Side-chain swaps in a minibinder against a DUF2325 domain-containing protein

The target is a bacterial DUF2325 domain-containing protein.

Target sequence: MQISLIGGLDRLQRHYREEAQKLGIELRVYNTAETNLAAKVSHCQAVLLLTGKISHRARREVMKVARAQRIPVSMSHQCGVCAVRDCLNCLQQQGATRS

Starting binder: SVEEILDRLEALIGSGAPAKRFNNAGWWMVYLAEDDPLSRRTLERFRSIAQRLHRAAKRTPASPGERRELDELYRRVMRLLEKRMQ

Modelled complex:
């Protein structure tokens, strides 16, 4: 399952990827300064948006493409490693049971 | 469309979903209230759903941290909708 994680703390990106790897998730991590987020998020199975560490521009861009392409979006204000792990678990369960 | 999103949010009210699903729903509502052009009719429907979700979220088991986050998030949703209804 390929998930795009948008935002969060740059120093934690390796930890985010480690948690995803334990769950068998292919995680793409983008910070709020990333350009061309619309193209980069396209075709992923889900988006995890870390609302506490994202610019309004990045949020609008990601939400616009995710809504247009019907990509599920999960949002968390907390951006710690445990919060991200919990969100990834939830998305994986939704993806496994989603029609 | 906004109506499709509201349909999904409304379906959550009686679903028995966990606190994390209500937290995600609250963030969808914040962004809808901030970003989307909404007719008066849609705003009235949105507010009704938000009030019902808020009550359902209060009934959903949550840790103390989750409870605090949900309460703050749903209060923020209601404030945003009150502004839009002005």

All structures and outcomes here are computed predictions about the interface, and none has been checked by experiment.

1. Problem: How does the swap N23W, in binder helix 2, compare with the starting design, which serves as the reference? Solution: The variant is inferior by the score and is dropped. N23 only grazes target M75, and with tryptophan the binder cannot be placed reliably. The large ring may be hard to accommodate.

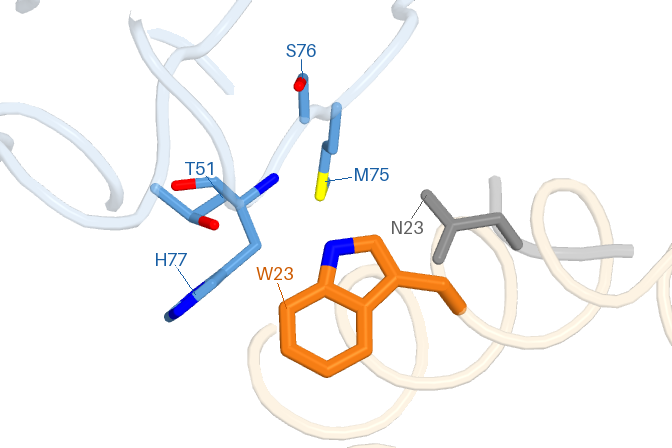
N23W, with the old side chain in gray, the new in orange, and target T51, M75, S76 and H77 in blue. These views use one predicted model apiece and draw its polar contacts as dashes; some don't hold up in repeat predictions, and the text doesn't count them.

2. Problem: What does D36Y do in a binder loop? Solution: A weaker binder is expected, so D36 stays. The aspartate forms a salt bridge with target R67, whereas the variant has no dependable bound model. Losing the negative charge may contribute.

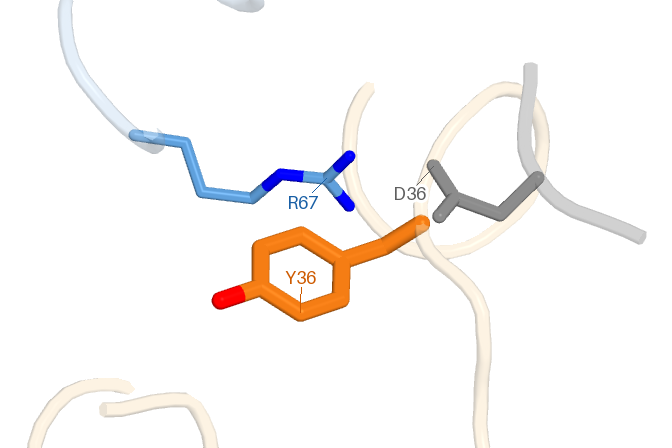
D36Y beside target R67.

3. Problem: What follows when Y31F removes a hydroxyl from binder helix 2? Solution: The variant is level by the score, and the reference stands. Y31 rests against target R59 and M75, while F31 meets target M63, K64 and R67. Either ring apparently finds useful packing.

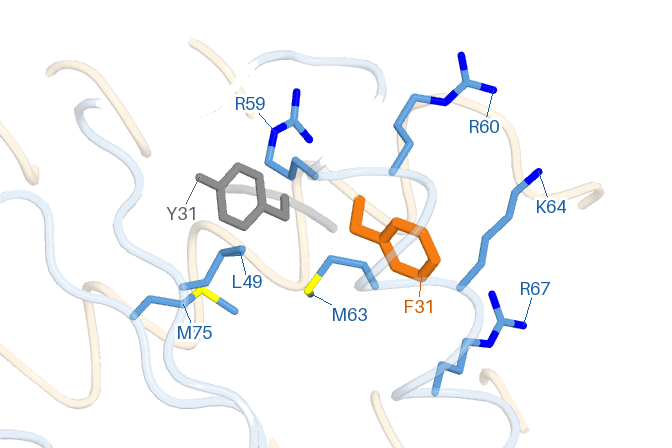
Y31F among target R59, M63, K64, R67 and M75.

4. Problem: How does D36E, a longer acid in the binder loop, fare? Solution: By the score it is inferior, and it is set aside. The charge is preserved, yet the arrangement with D36 paired to target R67 gives way to an uncertain one. Together with D36Y, this suggests that aspartate's short reach matters and charge alone is insufficient.

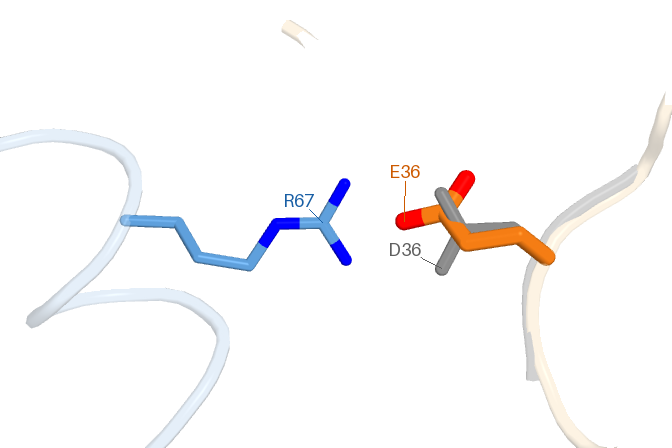
D36E near target R67, with the variant laid onto the earlier design's pose.

5. Problem: What is the effect of N24K in binder helix 2? Solution: This variant is expected to be a weaker binder and is not kept. N24 hydrogen-bonds to the backbone of target strand residues V73 and M75; with lysine, no trustworthy complex emerges. A short amide, able to donate and accept hydrogen bonds, probably suits that backbone better than a long cation.

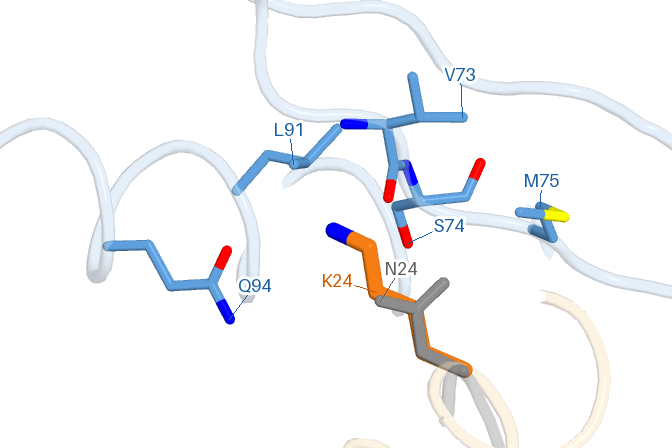
N24K near target V73, S74 and M75, with the variant laid onto the earlier design's pose.

6. Problem: What happens when E66Q neutralizes an acid in binder helix 4? Solution: The variant is superior by the score and becomes the reference. Neither side chain holds a lasting target contact, but binder K20 gains a hydrogen bond to the backbone of target M75. The benefit may be indirect, perhaps through the change in charge.

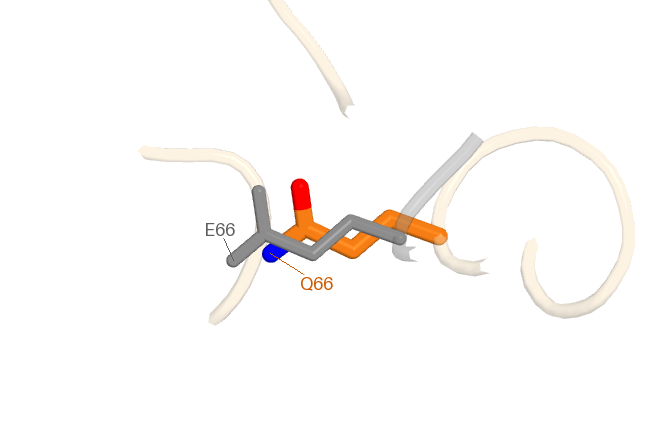
E66Q, with no target residue close enough to draw.

7. Problem: How does N23L in binder helix 2 compare? Solution: Weaker binding is predicted, leaving the reference unchanged. N23 brushes target M75, and the leucine variant has no reliable placement. So faint a contact does little to explain the loss.

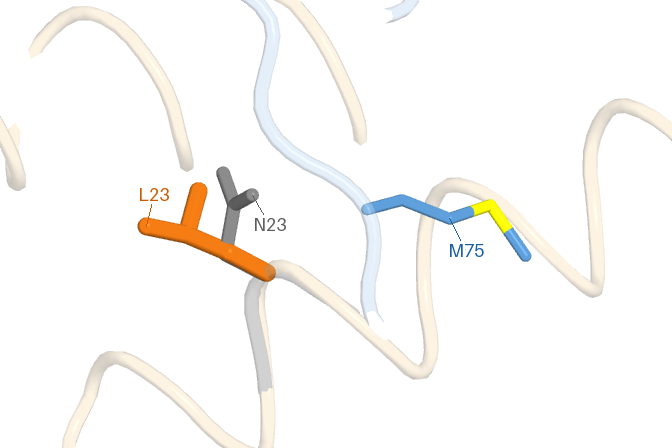
N23L near target M75, with the variant laid onto the earlier design's pose.

8. Problem: What does D35L do at the end of binder helix 2? Solution: The two designs are comparable by the score, and D35 remains. Leucine gives up salt bridges to target R59 and R60 and merely skims target R67. Elsewhere, binder K20 gains a hydrogen bond to target S74, and binder N24 and W27 gain packing on target M75 and R59, respectively. Binder N24 loses its bond to the target V73 backbone, and binder Y31 leaves target R59 and M75. Gains and losses may cancel.

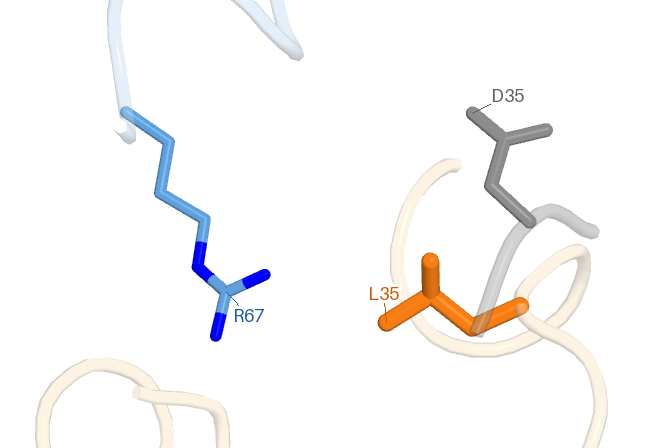
D35L near target R67, with the old binder laid onto the new pose.

9. Problem: What comes of adding a positive charge to binder helix 3 with Q51R? Solution: Predicted binding is about the same, and the swap is not carried forward. Neither residue steadily engages the target, which probably explains the indifference.

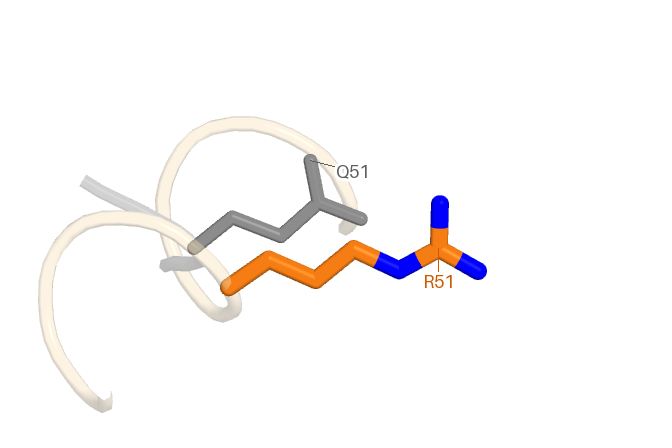
Q51R, with no target residue close enough to draw.

10. Problem: How does R21S in binder helix 2 fare? Solution: A stronger binder is expected, and this becomes the reference. R21 lightly touches target Q94, while serine has no steady partner. Binder K20, N24, W27 and Y31 exchange contacts just as they do with D35L. Since that variant brings no gain, these shifts alone do not explain this one.

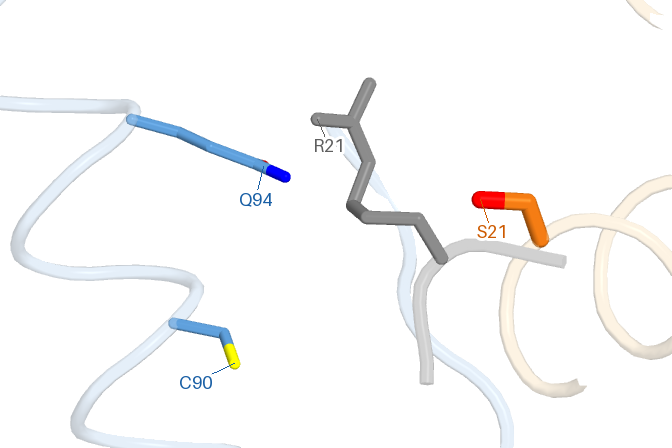
R21S with target C90 and Q94.

11. Problem: What does K20Q change in binder helix 2? Solution: The variant is far superior by the score and takes over as the reference. Glutamine keeps lysine's hydrogen bonds to target S74 and the M75 backbone, and adds packing against target helix residues C87 and C90. Binder N24 now bonds to and packs against target S74, and the binder G65 backbone bonds to target Q78. Binder N24 loses packing on target M75, and binder E34 a hydrogen bond to target H56. A neutral amide plausibly fits between the target's strand and helix better than a charged amine.

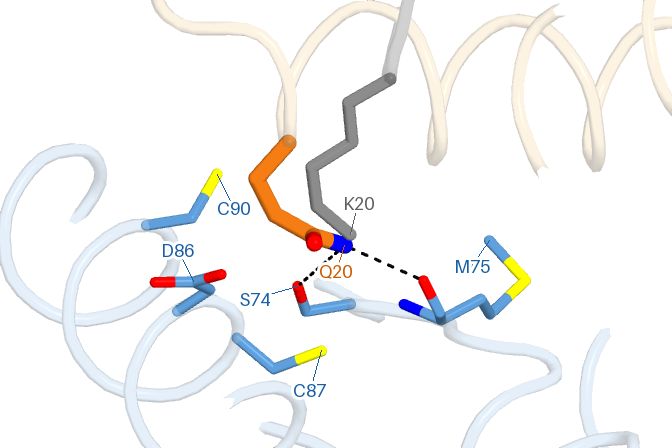
K20Q among target S74, M75, D86, C87 and C90.

12. Problem: What happens when N24I puts a hydrophobic side chain in binder helix 2? Solution: A much weaker binder is expected, so N24 is retained. Isoleucine's side chain cannot reproduce the hydrogen bonds to target S74 and the M75 backbone, and the modelled complex becomes uncertain. As with N24K, the small amide seems hard to replace.

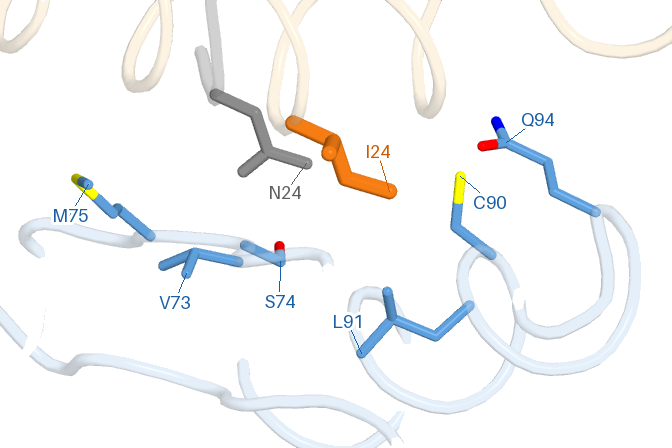
N24I near target V73, S74, M75 and C90.

13. Problem: How does shortening an acid in binder helix 2 with E34D turn out? Solution: It is inferior by the score and is discarded. E34 forms salt bridges with target R59 and R60, whereas D34 only leans on target H56. Binder N24 also loses its hydrogen bond to target S74. Aspartate is probably too short to reach the arginines.

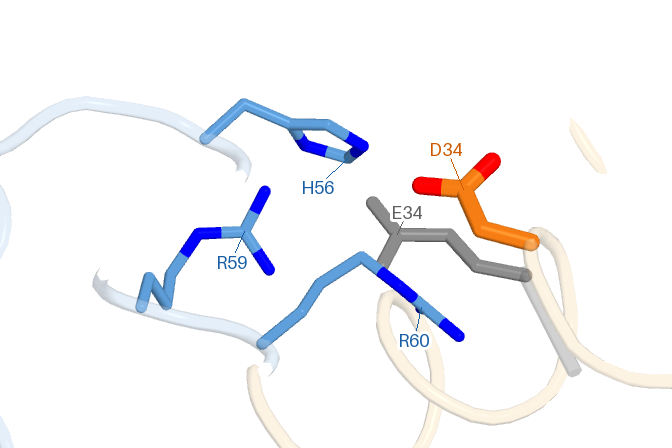
E34D with target H56, R59 and R60.

14. Problem: What is the effect of I5V in binder helix 1? Solution: Expected binding is essentially unchanged, and I5 stays. Isoleucine lies against target R67, which the smaller valine scarcely reaches. That packing seems to contribute little.

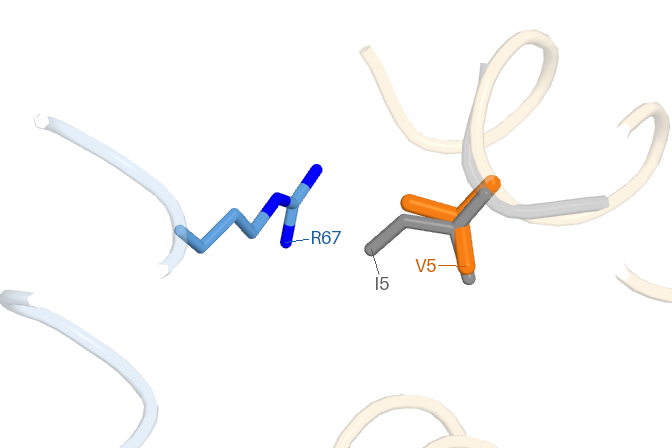
I5V beside target R67.

15. Problem: What happens when S21R restores arginine to binder helix 2? Solution: The result is roughly a tie by the score, so the reference keeps S21. Serine now grazes target C90, and arginine packs against it. The earlier advantage of serine apparently depends on its surroundings, which now include binder Q20.

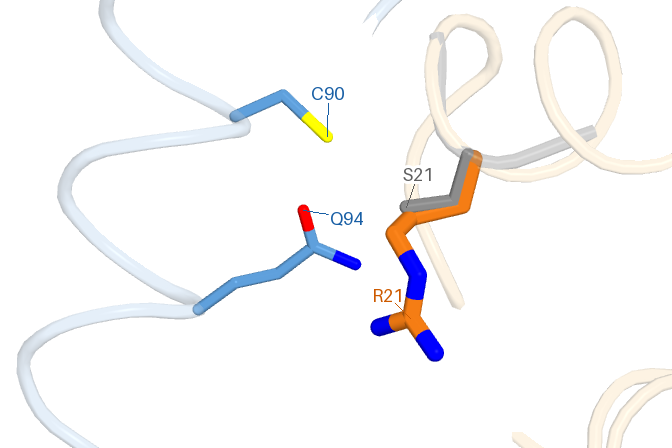
S21R with target C90 and Q94.

16. Problem: How does Q20Y in binder helix 2 compare? Solution: By the score this variant is far inferior, and it is dropped. Tyrosine still contacts target C90 but loses target C87 and the hydrogen bonds to target S74 and the M75 backbone. The bonds from binder N24 to target S74 and from binder G65 to target Q78 also disappear. The bulky ring likely disturbs the neighbouring polar contacts.

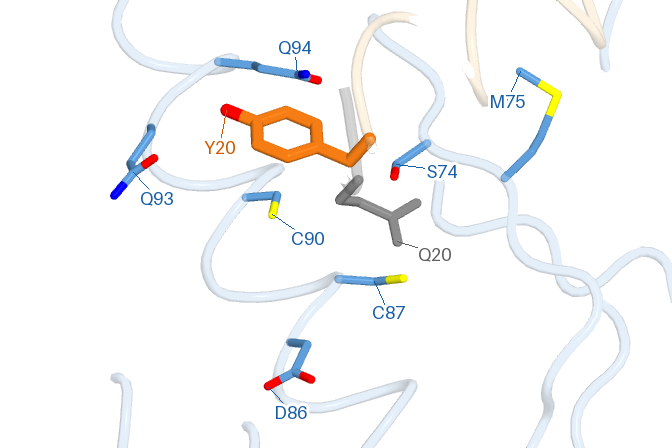
Q20Y among target S74, M75, C87, C90 and Q93.

17. Problem: What does Q20H do at the same binder position? Solution: It is expected to give a weaker binder, and Q20 remains. Histidine keeps only the packing on target C90, with the same losses as tyrosine. Its smaller ring may account for the milder penalty, though the contacts do not distinguish the two.

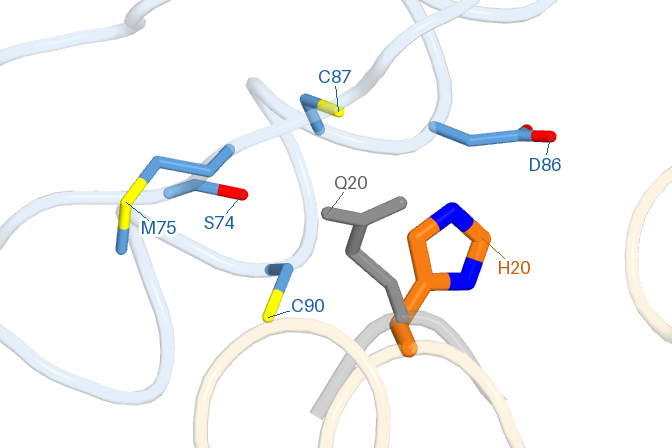
Q20H among target S74, M75, D86, C87 and C90.

18. Problem: What comes of N23I in binder helix 2? Solution: The variant is superior by the score and becomes the reference. N23 at this stage hydrogen-bonds to the target M75 backbone, while isoleucine only brushes that residue. The bonds from binder Q20 to target S74 and from binder G65 to target Q78 are lost too, so the contacts do not explain the gain. Shape may matter, but N23W and N23L sit in different backgrounds, which prevents a clean comparison.

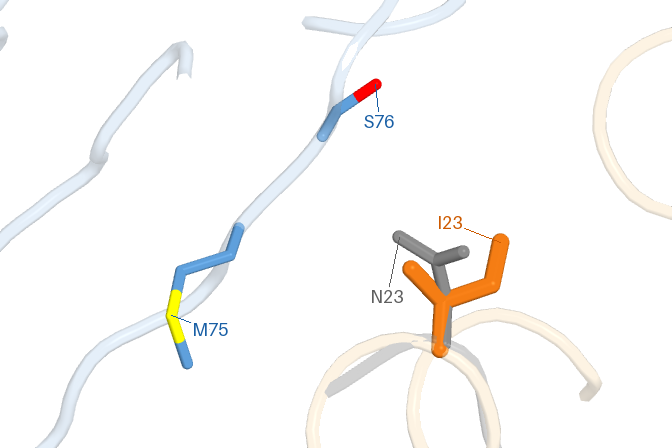
N23I beside target M75 and S76.

The best design overall is K20Q+R21S+N23I+E66Q. It is far superior to the start by the score, and its interface is predicted with confidence.

Final binder: SVEEILDRLEALIGSGAPAQSFINAGWWMVYLAEDDPLSRRTLERFRSIAQRLHRAAKRTPASPGQRRELDELYRRVMRLLEKRMQ

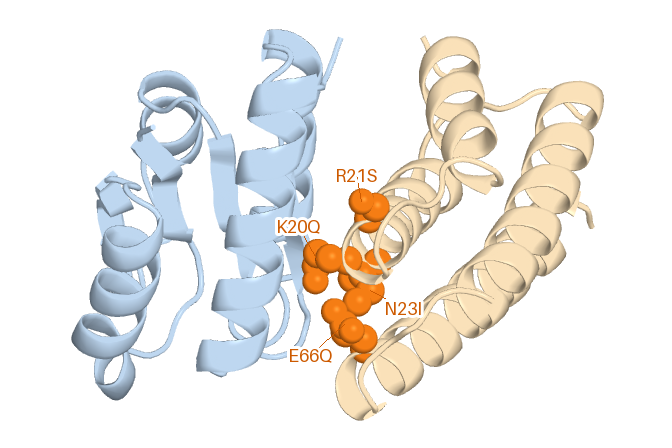
The final complex, with the target in pale blue, the binder in pale orange, and side chains that differ from the start as orange spheres.

The predictions favor neutral amides at binder positions 20 and 24, facing the target strand around S74 and M75. Both Q20 and N24 bond to the target backbone, and Q20 also packs against target C87 and C90. Nearby, isoleucine is favored at binder position 23 in the final background, while serine and arginine do about equally well at 21 once Q20 is present.

Binder aromatics supply broad packing in the model: W27 on target T51, R59 and M75, W28 on target M63, R67 and M75, and Y31 on target R60, M63 and K64. Position 31 tolerates phenylalanine, and no swap tests the tryptophans. Opposite the target's arginines, the predictions favor acids of matched length, with binder E34 reaching target R59 and R60 and binder D36 pairing with target R67. The acid at binder position 35 appears less important.

For predicted binding, the binder swaps to avoid are tyrosine or histidine at 20, lysine or isoleucine at 24, aspartate at 34, and glutamate or tyrosine at 36, along with tryptophan or leucine at 23 in the backgrounds tested.